# Designing a nanobody against elongation factor Ts

The target is bacterial elongation factor Ts, the nucleotide exchange factor for elongation factor Tu. The sequence used here may represent a single domain.

Target sequence: MQLAEMIVTDNNGHVYNHPGNNVLAIVFFEGSDSDVAKEIALQVAAMNPTYLDFDAVPADTISELEVKFREELKESGKPENMIEQILKGKLSKALAEDVLFEQEYIRDGSKKIKNIIPEGFTVSSYTRLSVK

Starting nanobody: QVQLQESGGGLVQAGGSLRLSCAASGTSFDFELSGWYRQAPGKEREFVATIPNNGSLVYADSVKGRFTISRDNAKNTVYLQMNSLKPEDTAVYYCAVVVRDPGRSEYWGQGTQVTVSS

Modelled complex:
């Protein structure tokens, strides 16, 4: 098993090559905290988020989930305002699993990724590639 | 939607050079990352080099200083210049790209054999 871990000085990139799963993750960031960049790259490799934050989620994706969850709830017999409350919670939970900043941090599930980001640190982008 | 064709592999003596090419074809794509992986007999596929969309180059330690990745956007082609080749570089070399769309899509080439004889 070969593990490659490199710091790219141009645009402050961090590469994580996950052993056993042959997954490469690269996190590009502004700021000086390479340990945080490493943790975010590990999270990306392990959890494969589709979106950086909630703002990146397409409106069509949200609408499709809403329709799905409303169908599941329509036979519940609950009042409409209770259905709306449950729907809001289900949407938020489902979307958070695909949104990097809303994911539970793999090393400490009591925190979200957004909660380990120090002041002055910004994730500009990330990418992930797995061996098929 | 995206098809990748590697070329440039072959048999070369140790110390020699090869240039691999990966030509991408398709109707429309925006590559987030392009790169090369390799798989030696009996081993897992390993990372060699990548060129992300923003142009930052990343290399595995084992090839740093000997291999150079580059991209020709006009031809939708990614290259791997391999110099000072060693028998341990013998592997099937695969091109891979990540395409940004609503989700992410990964595409792989079929591979090109590189054999370095001592």
């Amino acid at each position: 098993m070969q593990l490659a871990e490199m710091i790219v000085t141009d645009n402050n990139g961090h590469v994580y090559n996950h052993p056993g799963n042959n997954v490469l993750a690269i996190v590009f960031f502004e700021g000086s905290d390479s340990d945080v960049a490493k943790e975010i790259a590990l999270q990306v490799a392990a959890m494969n988020p589709t979106y950086l934050d909630f703002d990146a989620v397409p409106a069509d994706t949200i609408s499709e989930l809403e329709v799905k969850f409303r169908e599941e709830l329509k036979e519940s017999g609950k009042p409409e305002n209770m259905i709306e409350q449950i729907l809001k919670g289900k949407l938020s939970k489902a979307l958070a699993e695909d949104v990097l900043f809303e994911q539970e941090y793999i090393r400490d599930g009591s925190k979200k990724i957004k909660n380990i980001i120090p002041e002055g640190f910004t994730v500009s982008s990330y990418t992930r590639l797995s061996v098929k | 939607q995206v098809q990748l064709q590697e070329s440039g592999g072959g048999l070369v003596q140790a110390g020699g050079s090869l240039r691999l090419s990966c030509a991408a074809s398709g109707t429309s794509f925006d590559f987030e990352l392009s790169g090369w992986y390799r798989q030696a007999p009996g081993k897992e596929r390993e990372f060699v080099a990548t060129i992300p969309n923003n142009g930052s180059l990343v290399y595995a330690d084992s090839v740093k200083g000997r291999f150079t990745i580059s991209r020709d956007n006009a031809k939708n082609t990614v290259y791997l210049q391999m110099n000072s080749l060693k028998p341990e570089d013998t592997a099937v070399y695969y091109c891979a790209v990540v395409v940004r769309d609503p989700g992410r899509s990964e595409y792989w080439g079929q591979g090109t054999q590189v054999t370095v004889s001592s």

The site consists mostly of β-strands, including target residues A4 to I7, V15, N17, the hydrophobic L24, I26 and F28, and S125 to S130. Loop residues such as P49, T50, Y51 and V131 border them.

All structures here are computed, and each change's effect is inferred from modelling rather than measured. Residues are numbered sequentially along each chain, without an antibody numbering scheme. Each design alters the incumbent, the best design so far, and is compared with it. The first incumbent is the starting nanobody, which has no reliable placement on the target.

## The CDR2 loop

Q: What happens with N54L, which replaces a polar amide in CDR2 with leucine?

A: It is predicted to impair binding, and the starting nanobody stays. Neither version settles into a trustworthy pose, so contacts cannot explain the difference.

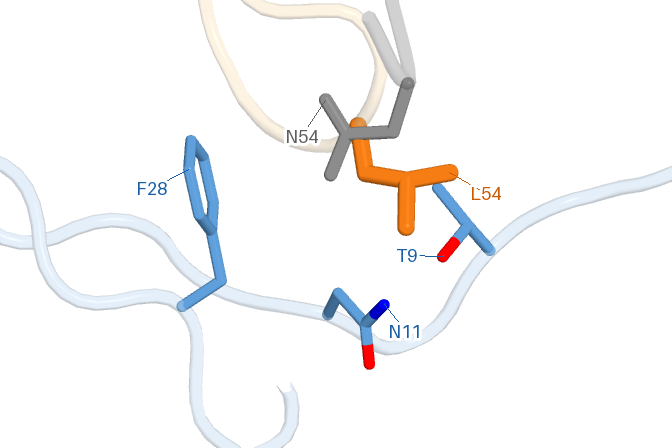
N54L is shown near target T9, N11 and F28, with the old side chain gray, the new one orange and target residues blue. The close-ups each come from a single predicted structure, whose polar contacts are dashed; the discussion ignores those that don't recur across predictions.

Q: How does S56A, which removes a hydroxyl from CDR2, fare?

A: This design is predicted to bind far more tightly and becomes the incumbent. The nanobody now takes a defined pose, with its A56 against target F28. A methyl group plausibly suits that aromatic ring better than a hydroxyl, which is costly to bury without a partner.

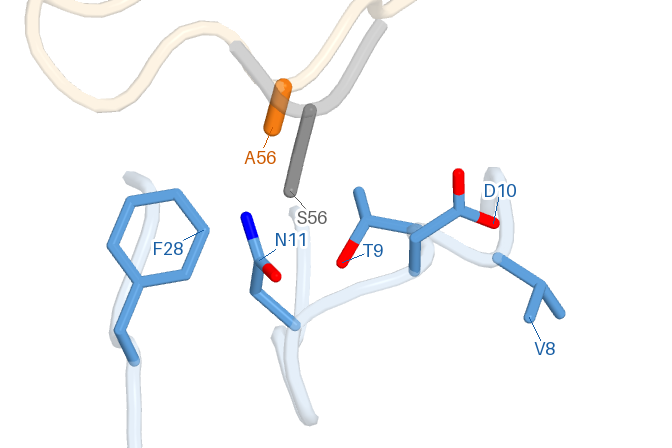
S56A is shown with target V8 to N11 and F28.

## CDR3, CDR2 and the target's strands

Q: What does E106V do, trading a CDR3 carboxylate for a branched hydrocarbon?

A: It is predicted to impair binding greatly and is dropped. The incumbent's E106 rests on target L129 and hydrogen-bonds to both the backbone and side chain of S130. With valine, the pose becomes uncertain, perhaps because its side chain can make neither bond.

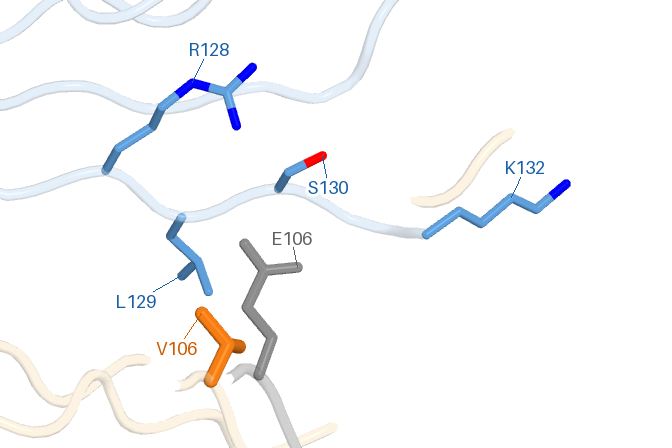
E106V is shown with target R128, L129, S130 and K132.

Q: What follows from Y59P, at the end of CDR2?

A: The design is predicted to bind more weakly, so tyrosine stays. Binder Y59 only grazes target I7, and proline only grazes M6. Elsewhere, binder F47, T50 and A96 gain contacts with target N17, L24 and L129, respectively, while binder R104 leaves target R128. Proline's constrained backbone may shift the fit, and the added contacts do not compensate.

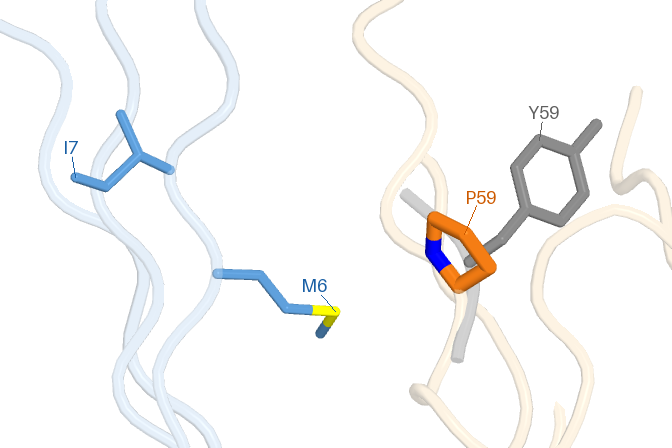
Y59P is shown with target M6 and I7.

Q: How about E106N, a shorter, neutral side chain in CDR3?

A: This change is predicted to improve binding and joins S56A in the incumbent. Asparagine keeps the contact with target L129 and the hydrogen bond to the S130 backbone, giving up the bond to the serine side chain. That second bond therefore seems dispensable, and a compact amide may be cheaper to bury than a carboxylate.

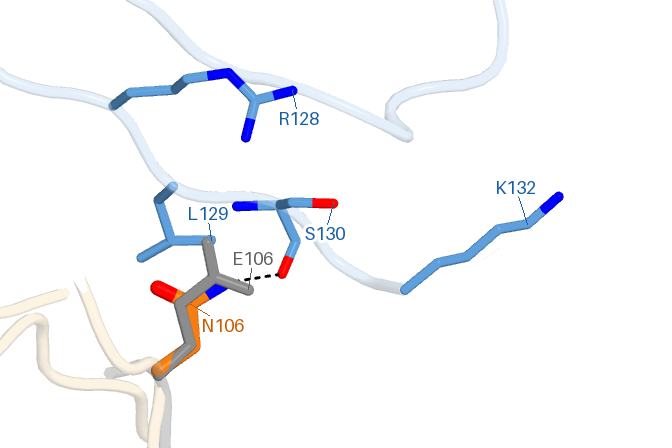
E106N is shown with target R128, L129, S130 and K132.

Q: What is the effect of P52V in CDR2?

A: The nanobody is predicted to bind more tightly, and V52 is carried forward. Both proline and valine lie against target F28. Meanwhile, binder P102 gains contact with target T50, and binder L33 eases away from target T127 and L129. Valine may preserve the hydrophobic contact while freeing the backbone, although the contacts do not establish the cause.

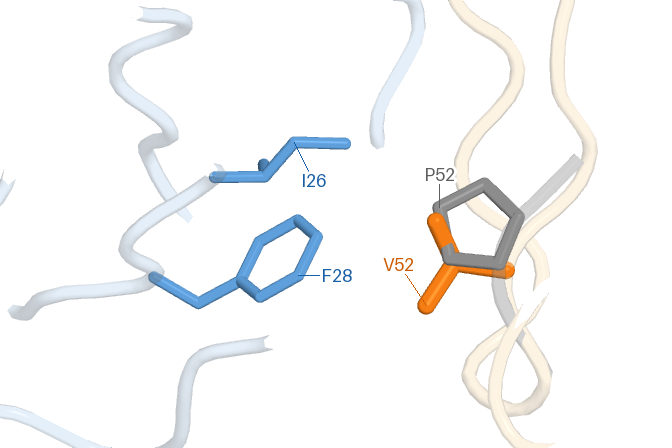
P52V is shown with target I26 and F28.

## Across the three CDRs

Q: What comes of F31I, swapping an aromatic side chain for an aliphatic one in CDR1?

A: Predicted binding is essentially unchanged, and the incumbent stands. Neither residue makes a consistent contact with the target, which probably explains the tolerance. Binder P102 loses its contact with target T50 at no evident cost.

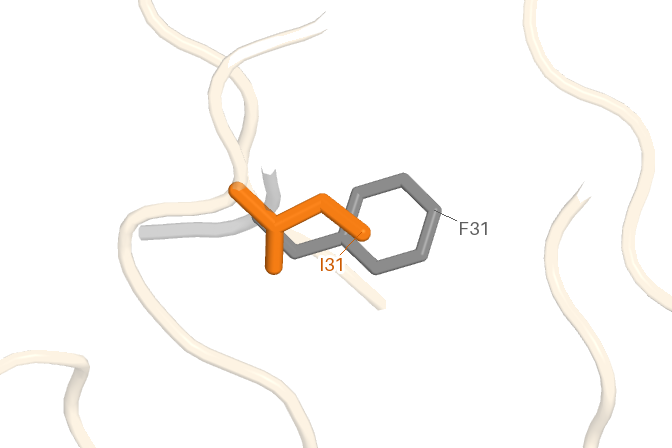
F31I is shown with no target residue close enough to be drawn.

Q: How does N106R, a long, positively charged side chain in CDR3, perform?

A: It is predicted to impair binding severely, so N106 remains. Arginine retains the contacts with target L129 and the S130 backbone, and even adds a bond to the serine side chain. However, binder R100 and P102 lose hold of target T50, while binder R104 leaves target R128 and bonds to the T50 backbone. Extra bulk and positive charge near target R128 and K132 may be disturbing the rest of the loop.

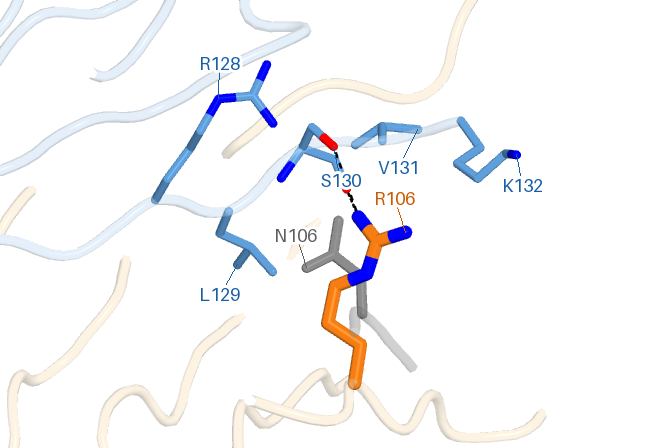
N106R is shown with target R128 to K132.

Q: What happens when V98P puts proline early in CDR3?

A: The design is predicted to bind far more weakly and is set aside. Binder V98 sits against target L129, whereas the proline version cannot be placed with confidence. Lost packing, a distorted backbone or both could be responsible.

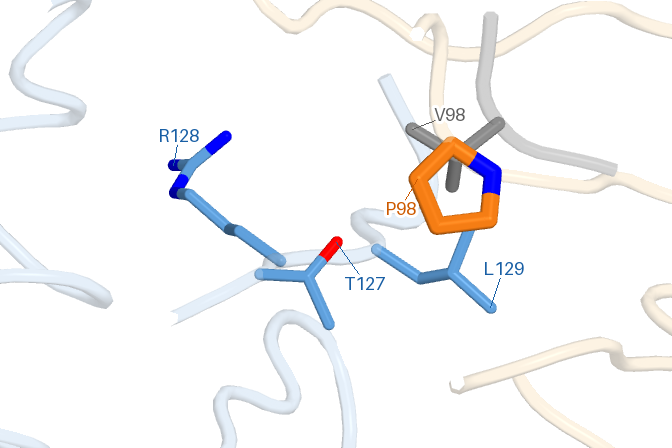
V98P is shown with target T127, R128 and L129.

Q: What does Y59W, a larger aromatic residue in CDR2, do?

A: It leaves predicted binding about level, and Y59 is retained. In this incumbent, Y59 makes a main-chain hydrogen bond with the backbone of target E5, while tryptophan only brushes target A4 and E5. That bond thus appears inessential, and the position seems to accept another aromatic residue more readily than proline.

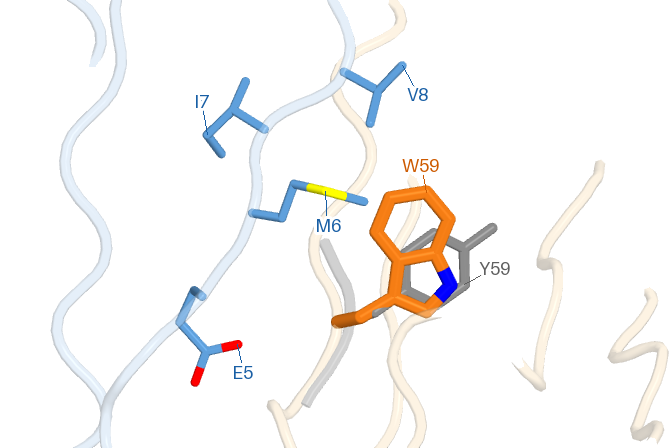
Y59W is shown with target E5 to V8.

Q: What results from L33N, which makes a CDR1 side chain polar?

A: This change is predicted to impair binding sharply, and leucine stays. Binder L33 lightly touches target L24, I26, T127 and L129, whereas asparagine hydrogen-bonds to T127. Binder V52 also reaches T127, binder V58 moves from target V15 to I26, and binder P102 loses target T50 and Y51. The new bond probably cannot repay placing an amide on a largely hydrophobic patch.

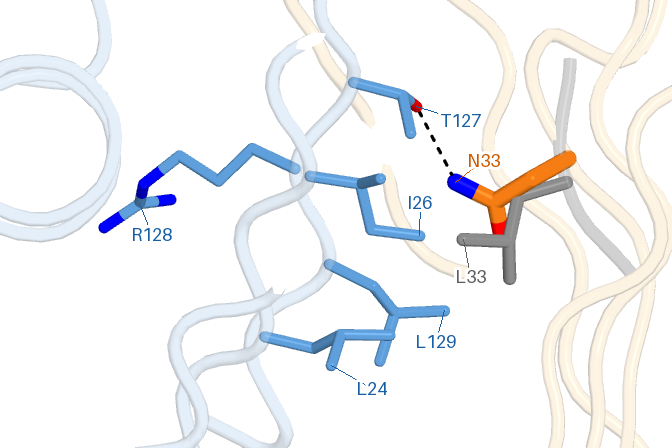
L33N is shown with target L24, I26 and T127 to L129.

## CDR3 and the target loop around T50

Q: How does R100Y, exchanging a CDR3 charge for an aromatic ring, turn out?

A: Binding is predicted to stay much the same, so the incumbent keeps R100. Both residues hydrogen-bond to the backbone of target T50, and tyrosine also leans against that threonine. Binder L33 and A96 gain contacts with target T127 and L129, respectively, while binder P102 loses target T50. These gains and losses may cancel.

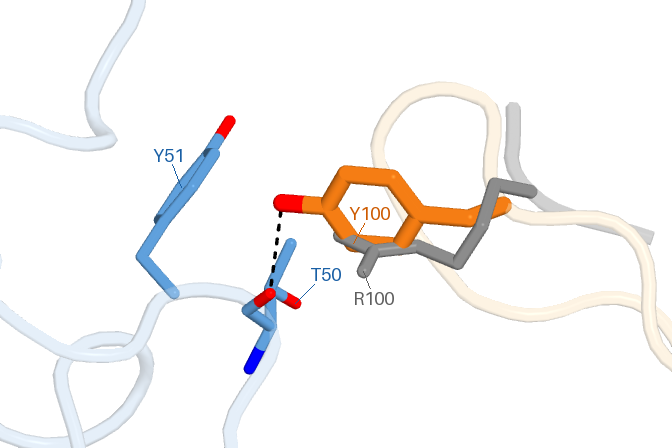
R100Y is shown with target T50 and Y51.

Q: What about G103E, which adds an acidic side chain to CDR3?

A: No appreciable change in binding is predicted, and glycine stays. Either residue just skims target T50, suggesting that this position contributes little directly.

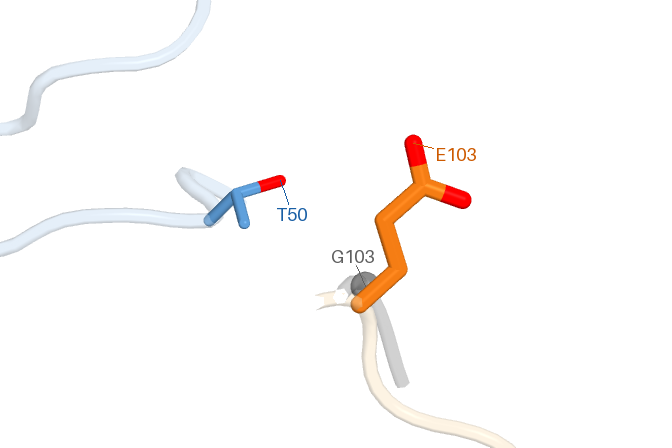
G103E is shown with target T50.

## The strand surface around F28 and L129

Q: What is the effect of N54S, a smaller polar residue in CDR2?

A: The design is predicted to bind more weakly and is not kept. The incumbent's N54 lies against target F28, but serine has no lasting contact with the target, probably because it is too short. Size alone is unlikely to suffice, since leucine also fares worse here, albeit in the unsettled starting design. A new contact between binder A96 and target L129 does not offset the loss.

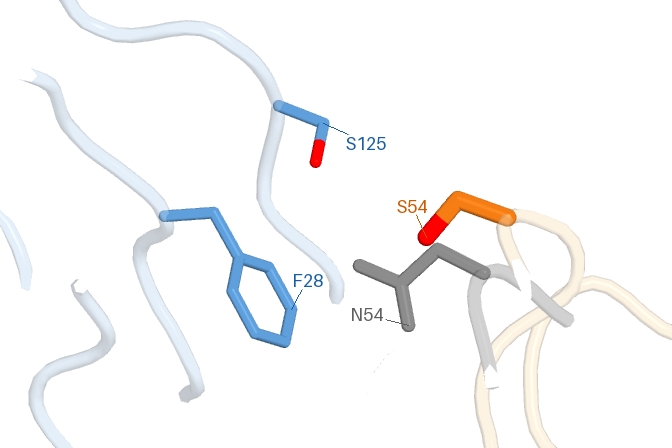
N54S is shown with target F28 and S125.

Q: What follows when V98A trims a CDR3 side chain to a methyl group?

A: It is predicted to impair binding greatly, so V98 remains. Valine presses against target L129, while alanine scarcely reaches R128 and L129. Binder L33 and A96 close in on L129, and binder P102 loses target T50 and Y51. Since both alanine and proline are so costly, valine's branched shape probably matters for covering L129 and supporting CDR3.

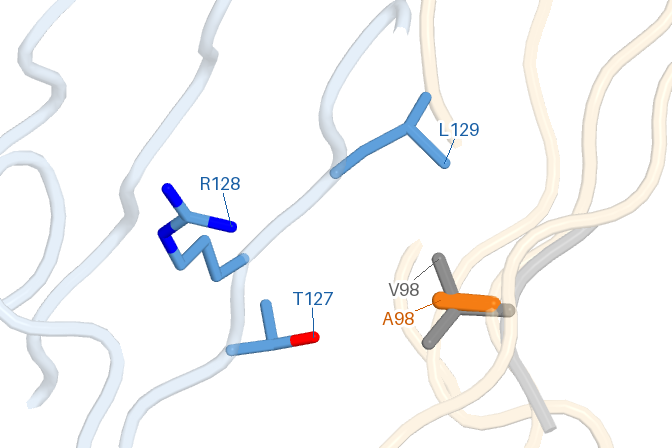
V98A is shown with target T127, R128 and L129.

## The whole interface

The best design combines P52V, S56A and E106N. It has a confidently modelled interface and is predicted to bind far more tightly than the starting nanobody.

Final nanobody: QVQLQESGGGLVQAGGSLRLSCAASGTSFDFELSGWYRQAPGKEREFVATIVNNGALVYADSVKGRFTISRDNAKNTVYLQMNSLKPEDTAVYYCAVVVRDPGRSNYWGQGTQVTVSS

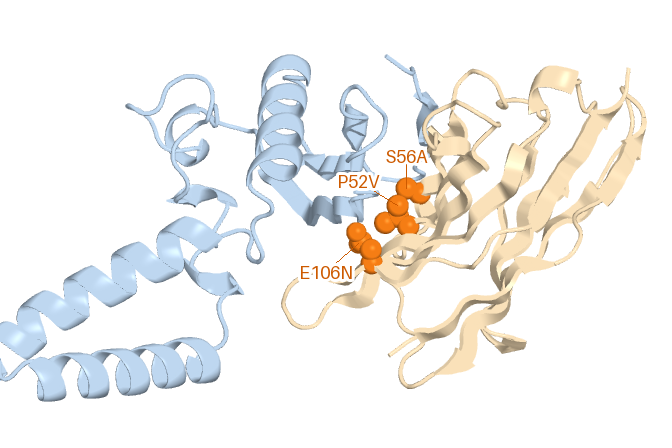
The final complex is shown with the target pale blue, the binder pale orange and side chains that differ from the start as orange spheres.

The predictions favor close coverage of the target's hydrophobic residues. Target F28 is met by binder V52, N54 and A56, with the small, nonpolar alanine giving the largest gain. Target L129 is surrounded by binder V98, N106 and the framework aromatics Y37 and W108, and those aromatics join R45 against target V131. Binder F47 covers target L24, and binder V58 meets target M6 and V15.

Polar contacts complete the model. Binder L57 and Y59 pair with the backbone of target I7 and E5, binder K64 forms a salt bridge with E5, and binder E32 bonds to target T127. In CDR3, hydrogen bonds reach the target backbone from R100 to T50, from R104 to P49 and Y126, and from N106 to S130. Many of these positions, including all those in the framework, are untested by substitution.

Among the binder positions tested, the predictions favor alanine at 56, valine at 52 and 98, hydrophobic leucine at 33, an aromatic residue at 59, and a compact amide at 54 and 106. Positions 31, 100 and 103 tolerate the changes tried. The predictions disfavor proline at 59 or 98, alanine at 98, asparagine at 33, leucine or serine at 54, and valine or arginine at 106, even where the change adds a hydrogen bond.